# A minibinder against a Novosphingobium colocasiae chemotaxis protein

Target sequence (possibly one domain of the protein): MSDVQHALLEAITALNTAQMQANEVLRAHESSINNGVEVSKAILDITNTLSDQYMILASRVQAYSVLTATMLAHIAKHDPDPRGTLGNILAQAEGIQERAIKEADISGPTDERLRQEMNELVLAAEEVLGILE

Starting binder sequence: MSLKEIKQILLQIMILLLEKIKEPVKEQEKIVEENEGGLMDIFNKRMLKRMKRFLKDLEELIESIKGDSDEEFKEFLRKNFGI

Predicted starting complex, target first:
């Protein structure tokens, strides 16, 4: 076997090794891209789910607000001082909330939002009462 | 998964959620305009107000988390997610 034949075999071996290394890099690149696509799909799925759940809850709050304000207005309509009766109902509801906070021994941001929602419901009931009168 | 990776994923979700909710807000604005003076007017306006408040609170939370140090974000996770 001549020195030329040995040099050619070494060159062919080196080229085959370089091609196998290039194929390994390409496979790693494809795997990395596929993982990025799967993460992006998961993020979009989570986001769509959160958006849908928010809209369901927003629609429930709307339905409860309409029904509750209408019921409060009908209850108050039959009293000599309807707006005074709404104020008393709000004060009682705030008292119940305050007792629940003390029993749980926890106060947080949701407590202020709950007070705001109760007051907004009474304001809505006052507006409905004006329509009914 | 590192703390920084969790933070970036959470921010991506919240930013995308913010953008997703903008279309329902536009639809609700249209409902308010088309039904102004009707029986549902006060309730439609209150729903729009709540939706805009949610967007504002989400924007403020996103900016707060972006400005957090690693220790502040760690406390945020502990307080809100029990991690």
């Amino acid at each position: 076997m001549s020195d030329v034949q040995h040099a050619l075999l070494e060159a062919i071996t080196a080229l085959n090794t370089a091609q196998m290394q290039a194929n390994e890099v390409l496979r790693a690149h494809e795997s990395s891209i596929n993982n990025g696509v799967e993460v992006s799909k998961a993020i979009l799925d989570i986001t769509n789910t959160l958006s849908d759940q928010y809209m369901i809850l927003a629609s429930r709050v709307q339905a409860y607000s309409v029904l509750t304000a209408t019921m409060l207005a009908h209850i108050a309509k039959h009293d000599p001082d309807p707006r005074g009766t709404l104020g008393n109902i709000l004060a009682q509801a705030e008292g119940i909330q305050e007792r629940a906070i003390k029993e749980a021994d926890i106060s947080g941001p949701t407590d202020e939002r709950l007070r705001q929602e109760m007051n907004e419901l009474v304001l809505a009931a006052e507006e409905v009462l004006g329509i009914l009168e | 998964m590192s703390l920084k990776e969790i933070k970036q994923i959470l921010l991506q979700i919240m930013i995308l959620l913010l953008e997703k909710i903008k279309e329902p807000v536009k639809e609700q604005e249209k409902i308010v305009e088309e039904n102004e003076g009707g029986l549902m007017d006060i309730f439609n306006k209150r729903m729009l107000k709540r939706m805009k408040r949610f967007l504002k609170d989400l924007e403020e939370l996103i900016e707060s988390i972006k400005g957090d140090s690693d220790e502040e974000f760690k406390e945020f996770l502990r307080k809100n997610f029990g991690i």

The site lay on the target's helices. Binder helix 1 ran along target residues Ile43 to Met55, while helix 2 faced Tyr54 to Ala69 and a stretch from Arg113 to Ile131 containing several glutamates.

All structures and changes in binding were computed, and none was checked by measurement. Each variant was compared with its parent, the best design at that point. Substitutions always refer to the binder.

## L17F+R53W

L17F+R53W was predicted to improve binding. In helix 1, Phe17 kept leucine's contacts with target Leu50 and Ser51 and also reached Tyr54. In helix 2, Arg53 had hydrogen-bonded to target Gln116 but sat near the like charge of Arg113, against which Trp53 now packed. Added aromatic packing and relief of repulsion could each have helped. This variant became the parent.

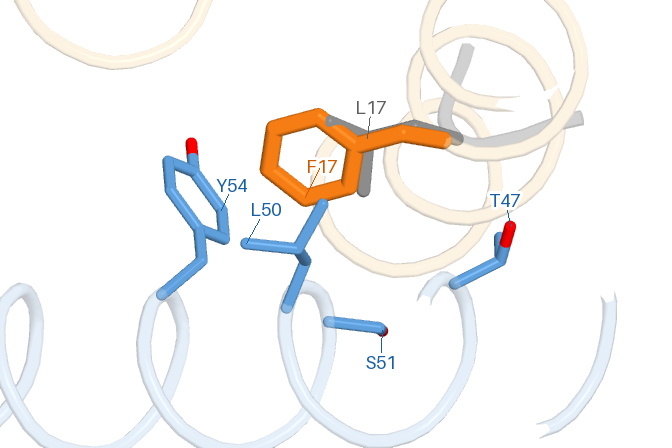
L17F, with the old side chain in gray, the new one in orange, and target Thr47, Leu50, Ser51 and Tyr54 in blue. Each close-up shows one of several predicted models, with close polar atoms joined by dashes; only those that persist from model to model count as bonds in the text.

## I13T+R46Y

The modelled grip of the I13T+R46Y variant loosened sharply, and it could not be placed reliably on the target. In the parent, Ile13 packed against target Ile43 and Ile46, while Arg46 only grazed Glu120, Leu123 and Ala124. Losing hydrophobic bulk or positive charge may have been responsible.

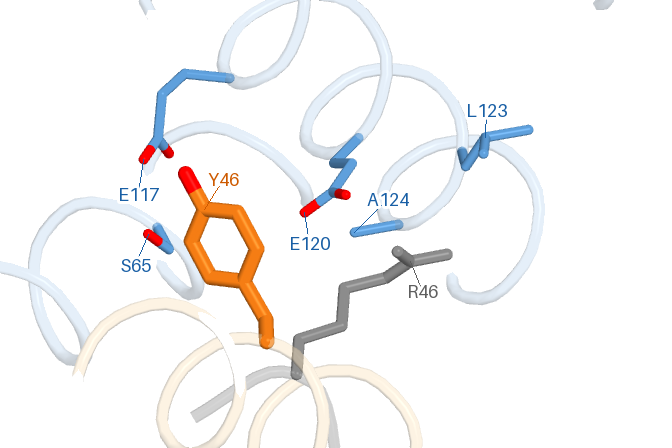
R46Y near target Glu117, Glu120, Leu123 and Ala124.

## M40Y+D57N

Under M40Y+D57N, the interface was expected to become weaker. Tyr40 rested on target Val66, as methionine had. Neutral Asn57 lost aspartate's salt bridge to target Arg113 and found no lasting replacement, making it the likelier cause.

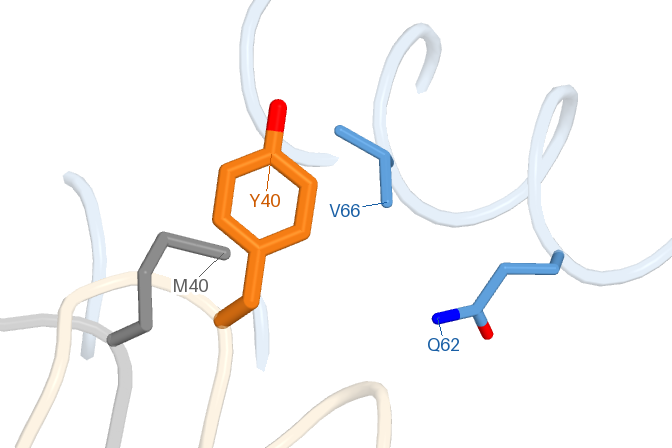
M40Y beside target Gln62 and Val66.

## K20Y+F43Y

K20Y+F43Y greatly weakened predicted binding and left the binder's placement uncertain. Lys20 had lain along target Thr47, Asn48 and Ser51, hydrogen-bonding to Asn48. Phe43 had nestled among target Ser65, Val66, Ala69 and Val128, a largely nonpolar patch that may have been unable to accommodate a hydroxyl.

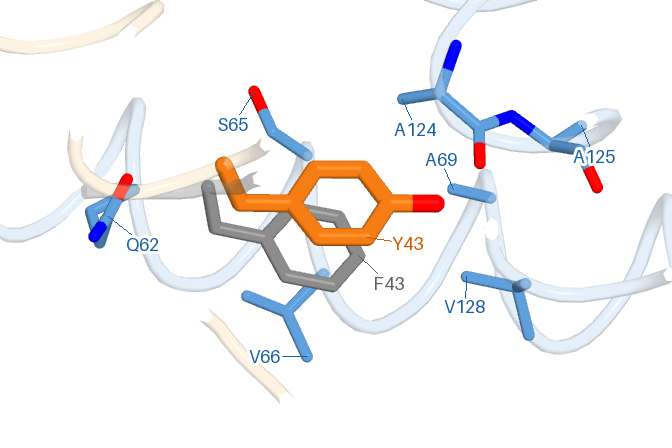
F43Y laid onto the parent's pose, with target Ser65, Val66, Ala69 and Val128.

## R46Y+D57K

The computed grip of the R46Y+D57K variant loosened greatly, with no dependable binding mode. Tyrosine removed the positive charge near target Glu120, and lysine replaced Asp57, the salt-bridge partner of target Arg113, with a like charge. Both plausibly worsened the electrostatic match.

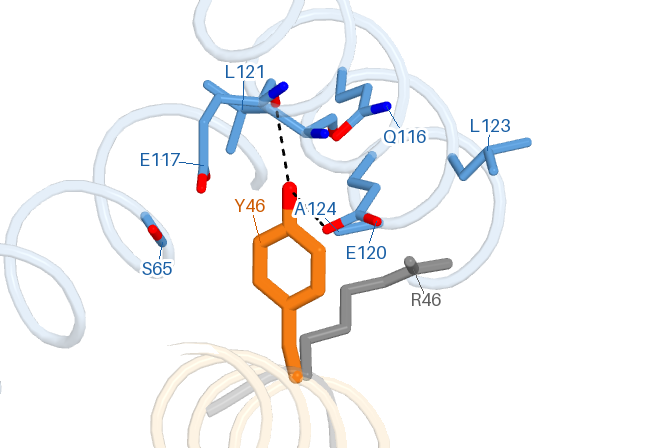
R46Y among target Glu117, Glu120, Leu123 and Ala124.

## L16P+I21V

With L16P+I21V, the predicted interface became weaker. Leu16 had packed against target Thr47, which Pro16 scarcely reached, while Val21 retained isoleucine's contact with Tyr54. Binder Ile9 also lost target Ile43, consistent with proline, which lacks a backbone NH, distorting helix 1.

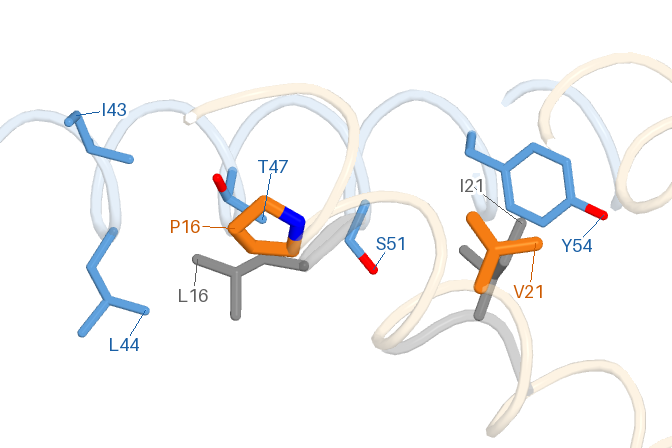
L16P and I21V facing target Ile43, Thr47, Ser51 and Tyr54.

## I21V+M47T

I21V+M47T was predicted to weaken binding. Val21 again touched target Tyr54. Met47 had spanned target Ala58, Val61 and Gln62, whereas the shorter Thr47 reached only Gln62. It formed a hydrogen bond there, but this apparently did not offset the smaller side chains.

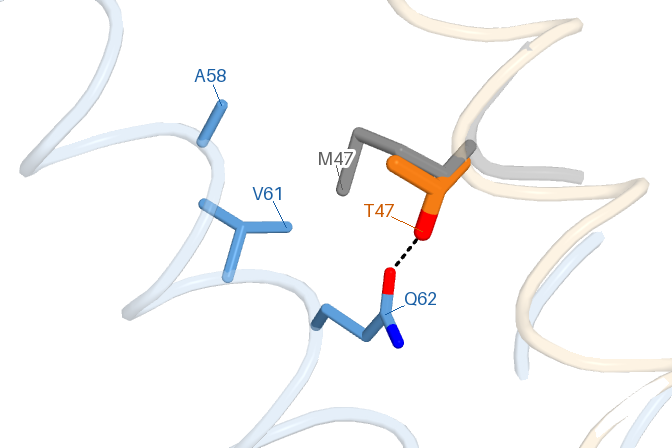
M47T beside target Ala58, Val61 and Gln62.

## P24H+M47R

The modelled grip of the P24H+M47R variant tightened. His24 kept proline's contact with target Met55 and added a hydrogen bond to Ser51. Arg47 gave up target Val61 but still covered Ala58 and Gln62, hydrogen-bonding to the latter. Adding polar groups while retaining most packing may have outweighed binder Lys20 losing target Thr47 and Asn48. Both substitutions were carried forward.

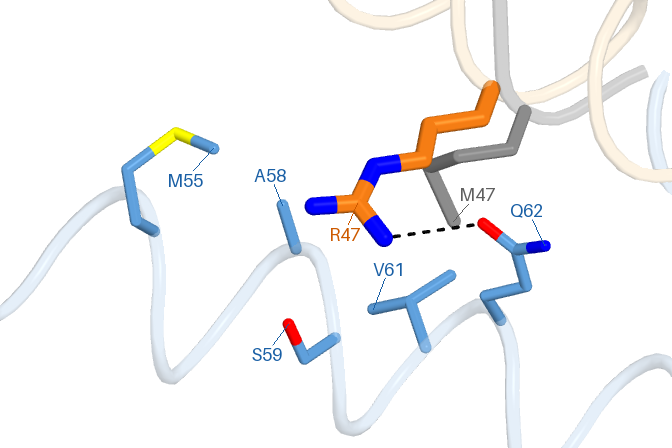
M47R with target Ala58, Ser59, Val61 and Gln62.

## F17Y+R47K

Under F17Y+R47K, the interface was expected to become much weaker. Tyr17 met target Leu50, Ser51 and Tyr54 as phenylalanine had, and Lys47 kept arginine's packing on Ala58 and Gln62 but not its hydrogen bond. Such similar contacts did not explain so large a drop, though burying the tyrosine hydroxyl may have been costly.

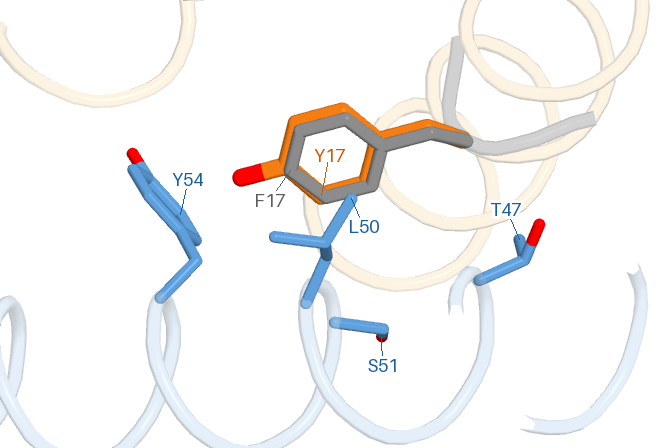
F17Y against target Leu50, Ser51 and Tyr54.

## E36P+K56E

E36P+K56E improved predicted binding. Loop position 36 made no persistent target contact before or after, although proline may have stiffened the loop. Lys56 had also lacked a partner, but Glu56 joined Asp57 in pairing with target Arg113, the most direct explanation. Binder Leu39 and Ile42 gained target Val128, while Met40 left Val66 and Arg47 lost its hydrogen bond to Gln62. This variant became the parent.

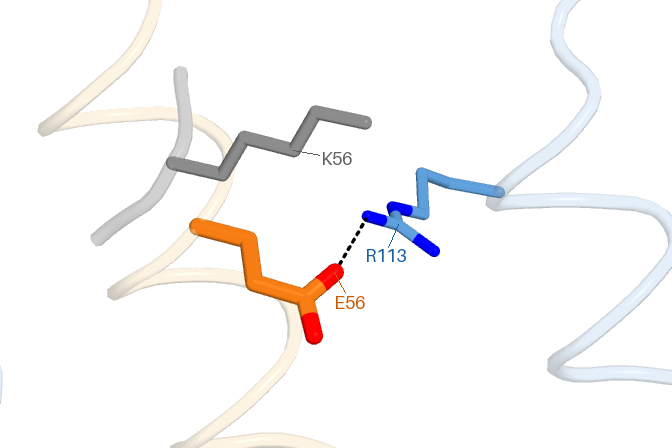
K56E beside target Arg113.

## R46Y+D57E

The computed grip of the R46Y+D57E variant loosened considerably. In this parent, Arg46 formed salt bridges with target Glu120 and Glu127 and hydrogen-bonded to the Glu120 backbone. Tyr46 merely packed against target Ser65, Glu120 and Leu121. Since Glu57 preserved the salt bridge to target Arg113, losing arginine was the likelier cause.

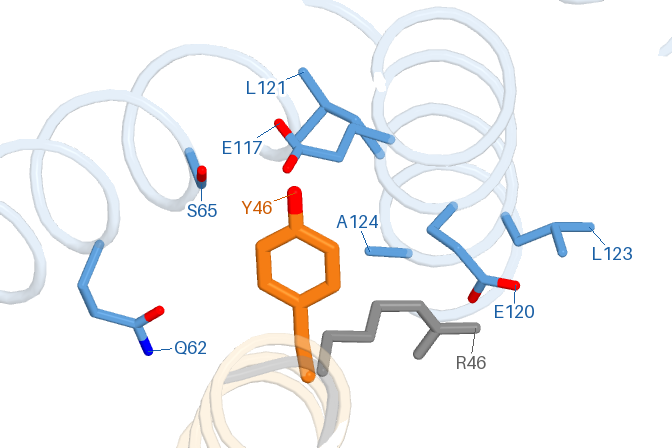
R46Y with target Ser65, Glu120, Leu121 and Ala124.

## I21Q+D57Y

With I21Q+D57Y, the predicted interface became weaker. Gln21 stayed on target Tyr54 and hydrogen-bonded to Ser51, but binder His24 lost its own bond to that serine. Tyr57 abandoned the salt bridge to target Arg113, and binder Arg50 lost its bridge to Glu117. The forfeited charge pairs probably mattered.

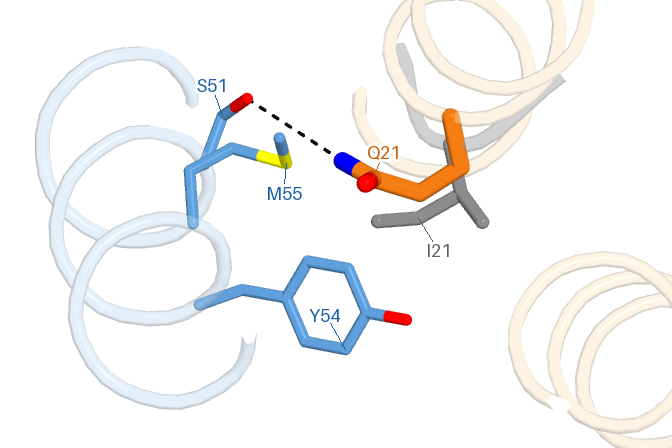
I21Q near target Ser51, Tyr54 and Met55.

## K49R+F54V

K49R+F54V was predicted to weaken binding substantially. Arg49 kept lysine's salt bridge to target Glu120 but not its packing there. Val54 still touched target Tyr54, though without phenylalanine's broad ring. Binder Ile42 and Phe43 both lost target Val128, suggesting that helix 2 had shifted.

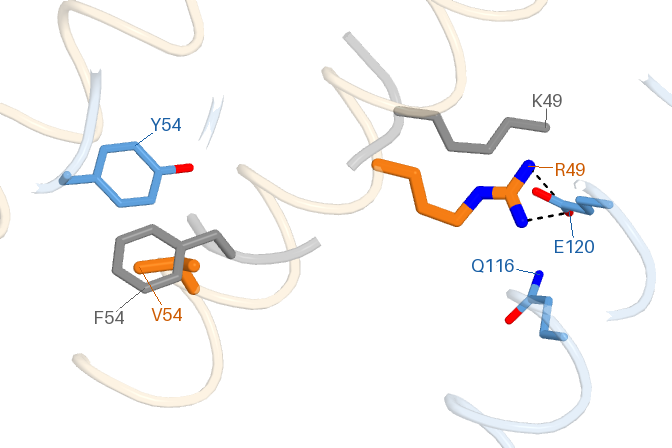
K49R and F54V with target Tyr54, Gln116 and Glu120.

## L39W+I42E

The modelled grip of the L39W+I42E variant loosened. Trp39 lay against target Ile131 instead of Val128. Ile42 had covered target Ala124, Glu127 and Val128, whereas Glu42 touched only Glu127, a like charge. Binder Arg46 also lost its bridge to Glu127. An acid seemed poorly suited to this partly nonpolar, partly acidic surface.

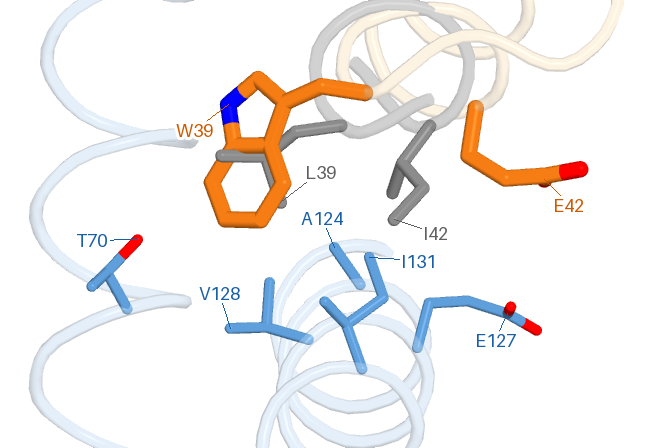
I42E and L39W near target Ala124, Glu127, Val128 and Ile131.

## I9V+K20E

Under I9V+K20E, the interface was expected to become weaker. The shorter Val9 only brushed target Ile43, against which isoleucine had packed. Glu20 touched target Ser51 just as lysine had, so the contacts did not reveal what the charge reversal contributed.

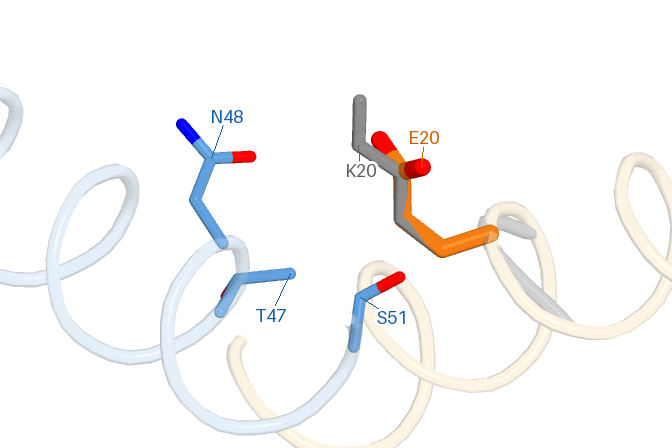
K20E beside target Thr47, Asn48 and Ser51.

## R47Y+R50Y

R47Y+R50Y severely weakened predicted binding, and no trustworthy complex emerged. Arg47 had lain across target Ala58 and Gln62, while Arg50 had packed on Val61 and formed a salt bridge with Glu117. Neighbouring tyrosines may have crowded this face, and they could not replace the charge pairing.

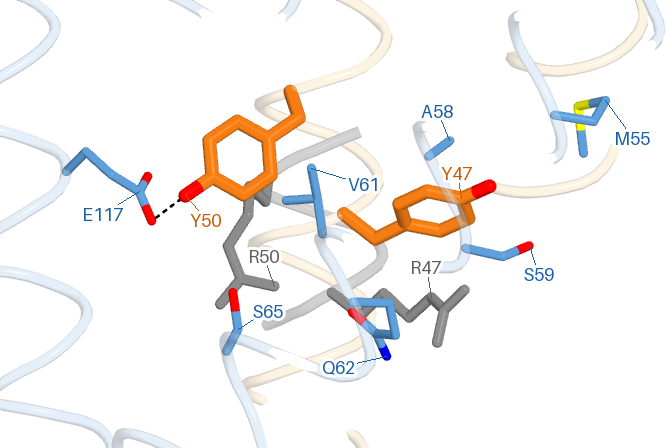
R47Y and R50Y with target Ala58, Val61, Gln62 and Glu117.

## L16P+W53R

The computed grip of the L16P+W53R variant loosened markedly. Pro16 still touched target Thr47, but binder Ile9 again lost Ile43. Trp53 had covered target Arg113, Gln116, Glu117 and Glu120, whereas Arg53 met only the like-charged Arg113. The salt bridges from binder Arg50 and Glu56 also disappeared, so both helices probably suffered.

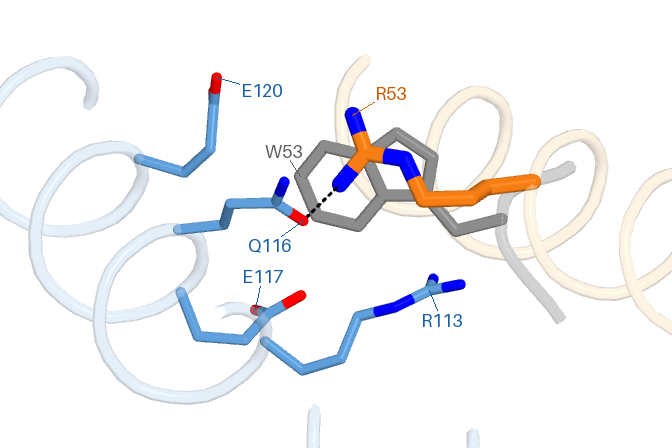
W53R among target Arg113, Gln116, Glu117 and Glu120.

## F17N+K20T

With F17N+K20T, the predicted interface became far weaker. Small, polar Asn17 only skimmed target Thr47, Leu50 and Ser51, and lost phenylalanine's contact with Tyr54. Thr20 remained on target Ser51. Binder Gln12 and Ile13 lost target Ile43 and Ile46, respectively, suggesting that the ring had helped seat helix 1.

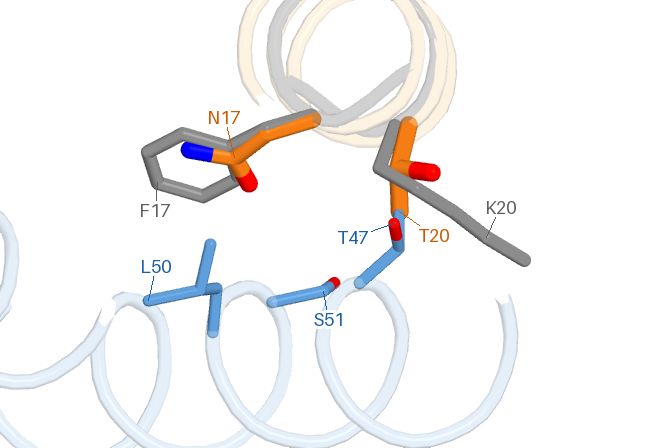
F17N and K20T with target Thr47, Leu50 and Ser51, the old binder laid onto the new pose.

## R46G+E56P

R46G+E56P was predicted to weaken binding drastically. Gly46 lost all of arginine's contacts, including the salt bridges to target Glu120 and Glu127, and Pro56 lost the bridge to Arg113. Both residues also tend to destabilize helices, which may explain why binder Leu39 and Ile42 left target Val128.

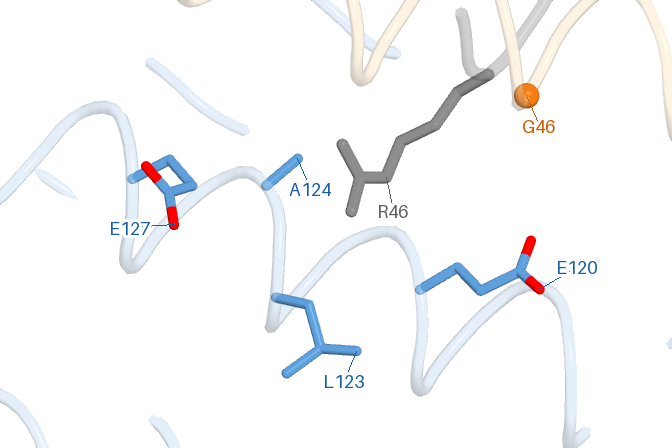
R46G facing target Glu120, Leu123, Ala124 and Glu127.

## The final design

The best design carried L17F+P24H+E36P+M47R+R53W+K56E. It was predicted to bind far better than the starting binder, with a confidently modelled interface.

Final sequence: MSLKEIKQILLQIMILFLEKIKEHVKEQEKIVEENPGGLMDIFNKRRLKRMKWFLEDLEELIESIKGDSDEEFKEFLRKNFGI

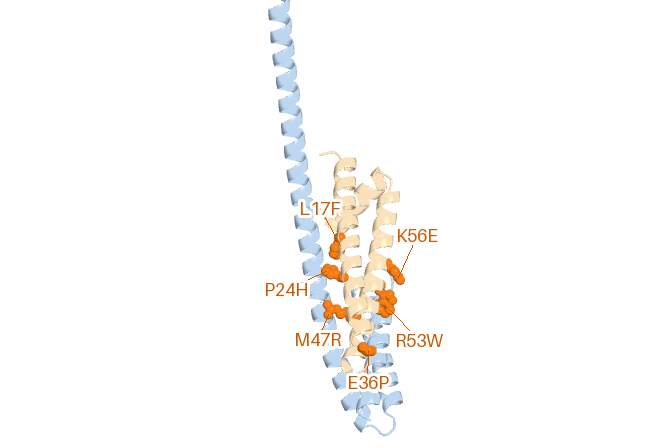
The final complex, with the target in pale blue, the binder in pale orange and the substituted side chains as orange spheres.

## What the predictions favored

Substitutions were always made in pairs, so these preferences were inferred and not isolated.

Along helix 1, the predictions favored full-sized hydrophobic residues: Ile9 and Ile13 at target Ile43, Leu16 at Thr47, and Phe17 and Ile21 around Tyr54. Binder His24 added a hydrogen bond to target Ser51. Helix 2 was best served by nonpolar Leu39, Ile42 and Phe43 around target Val128, Phe54 against target Tyr54, and the long Arg47 across target Ala58 and Gln62.

The target's charged stretch called for complementary charges. Binder Arg46, Lys49 and Arg50 paired with target Glu117, Glu120 and Glu127, while binder Glu56 and Asp57 paired with target Arg113, with Trp53 packed alongside.

Variants were predicted to bind worse when they shrank the hydrophobic contacts, introduced proline or glycine into a helix, or replaced Arg46 or Asp57. The same held for those that put a like charge beside target Arg113 or Glu127, or tyrosine in place of binder Phe17 or Phe43.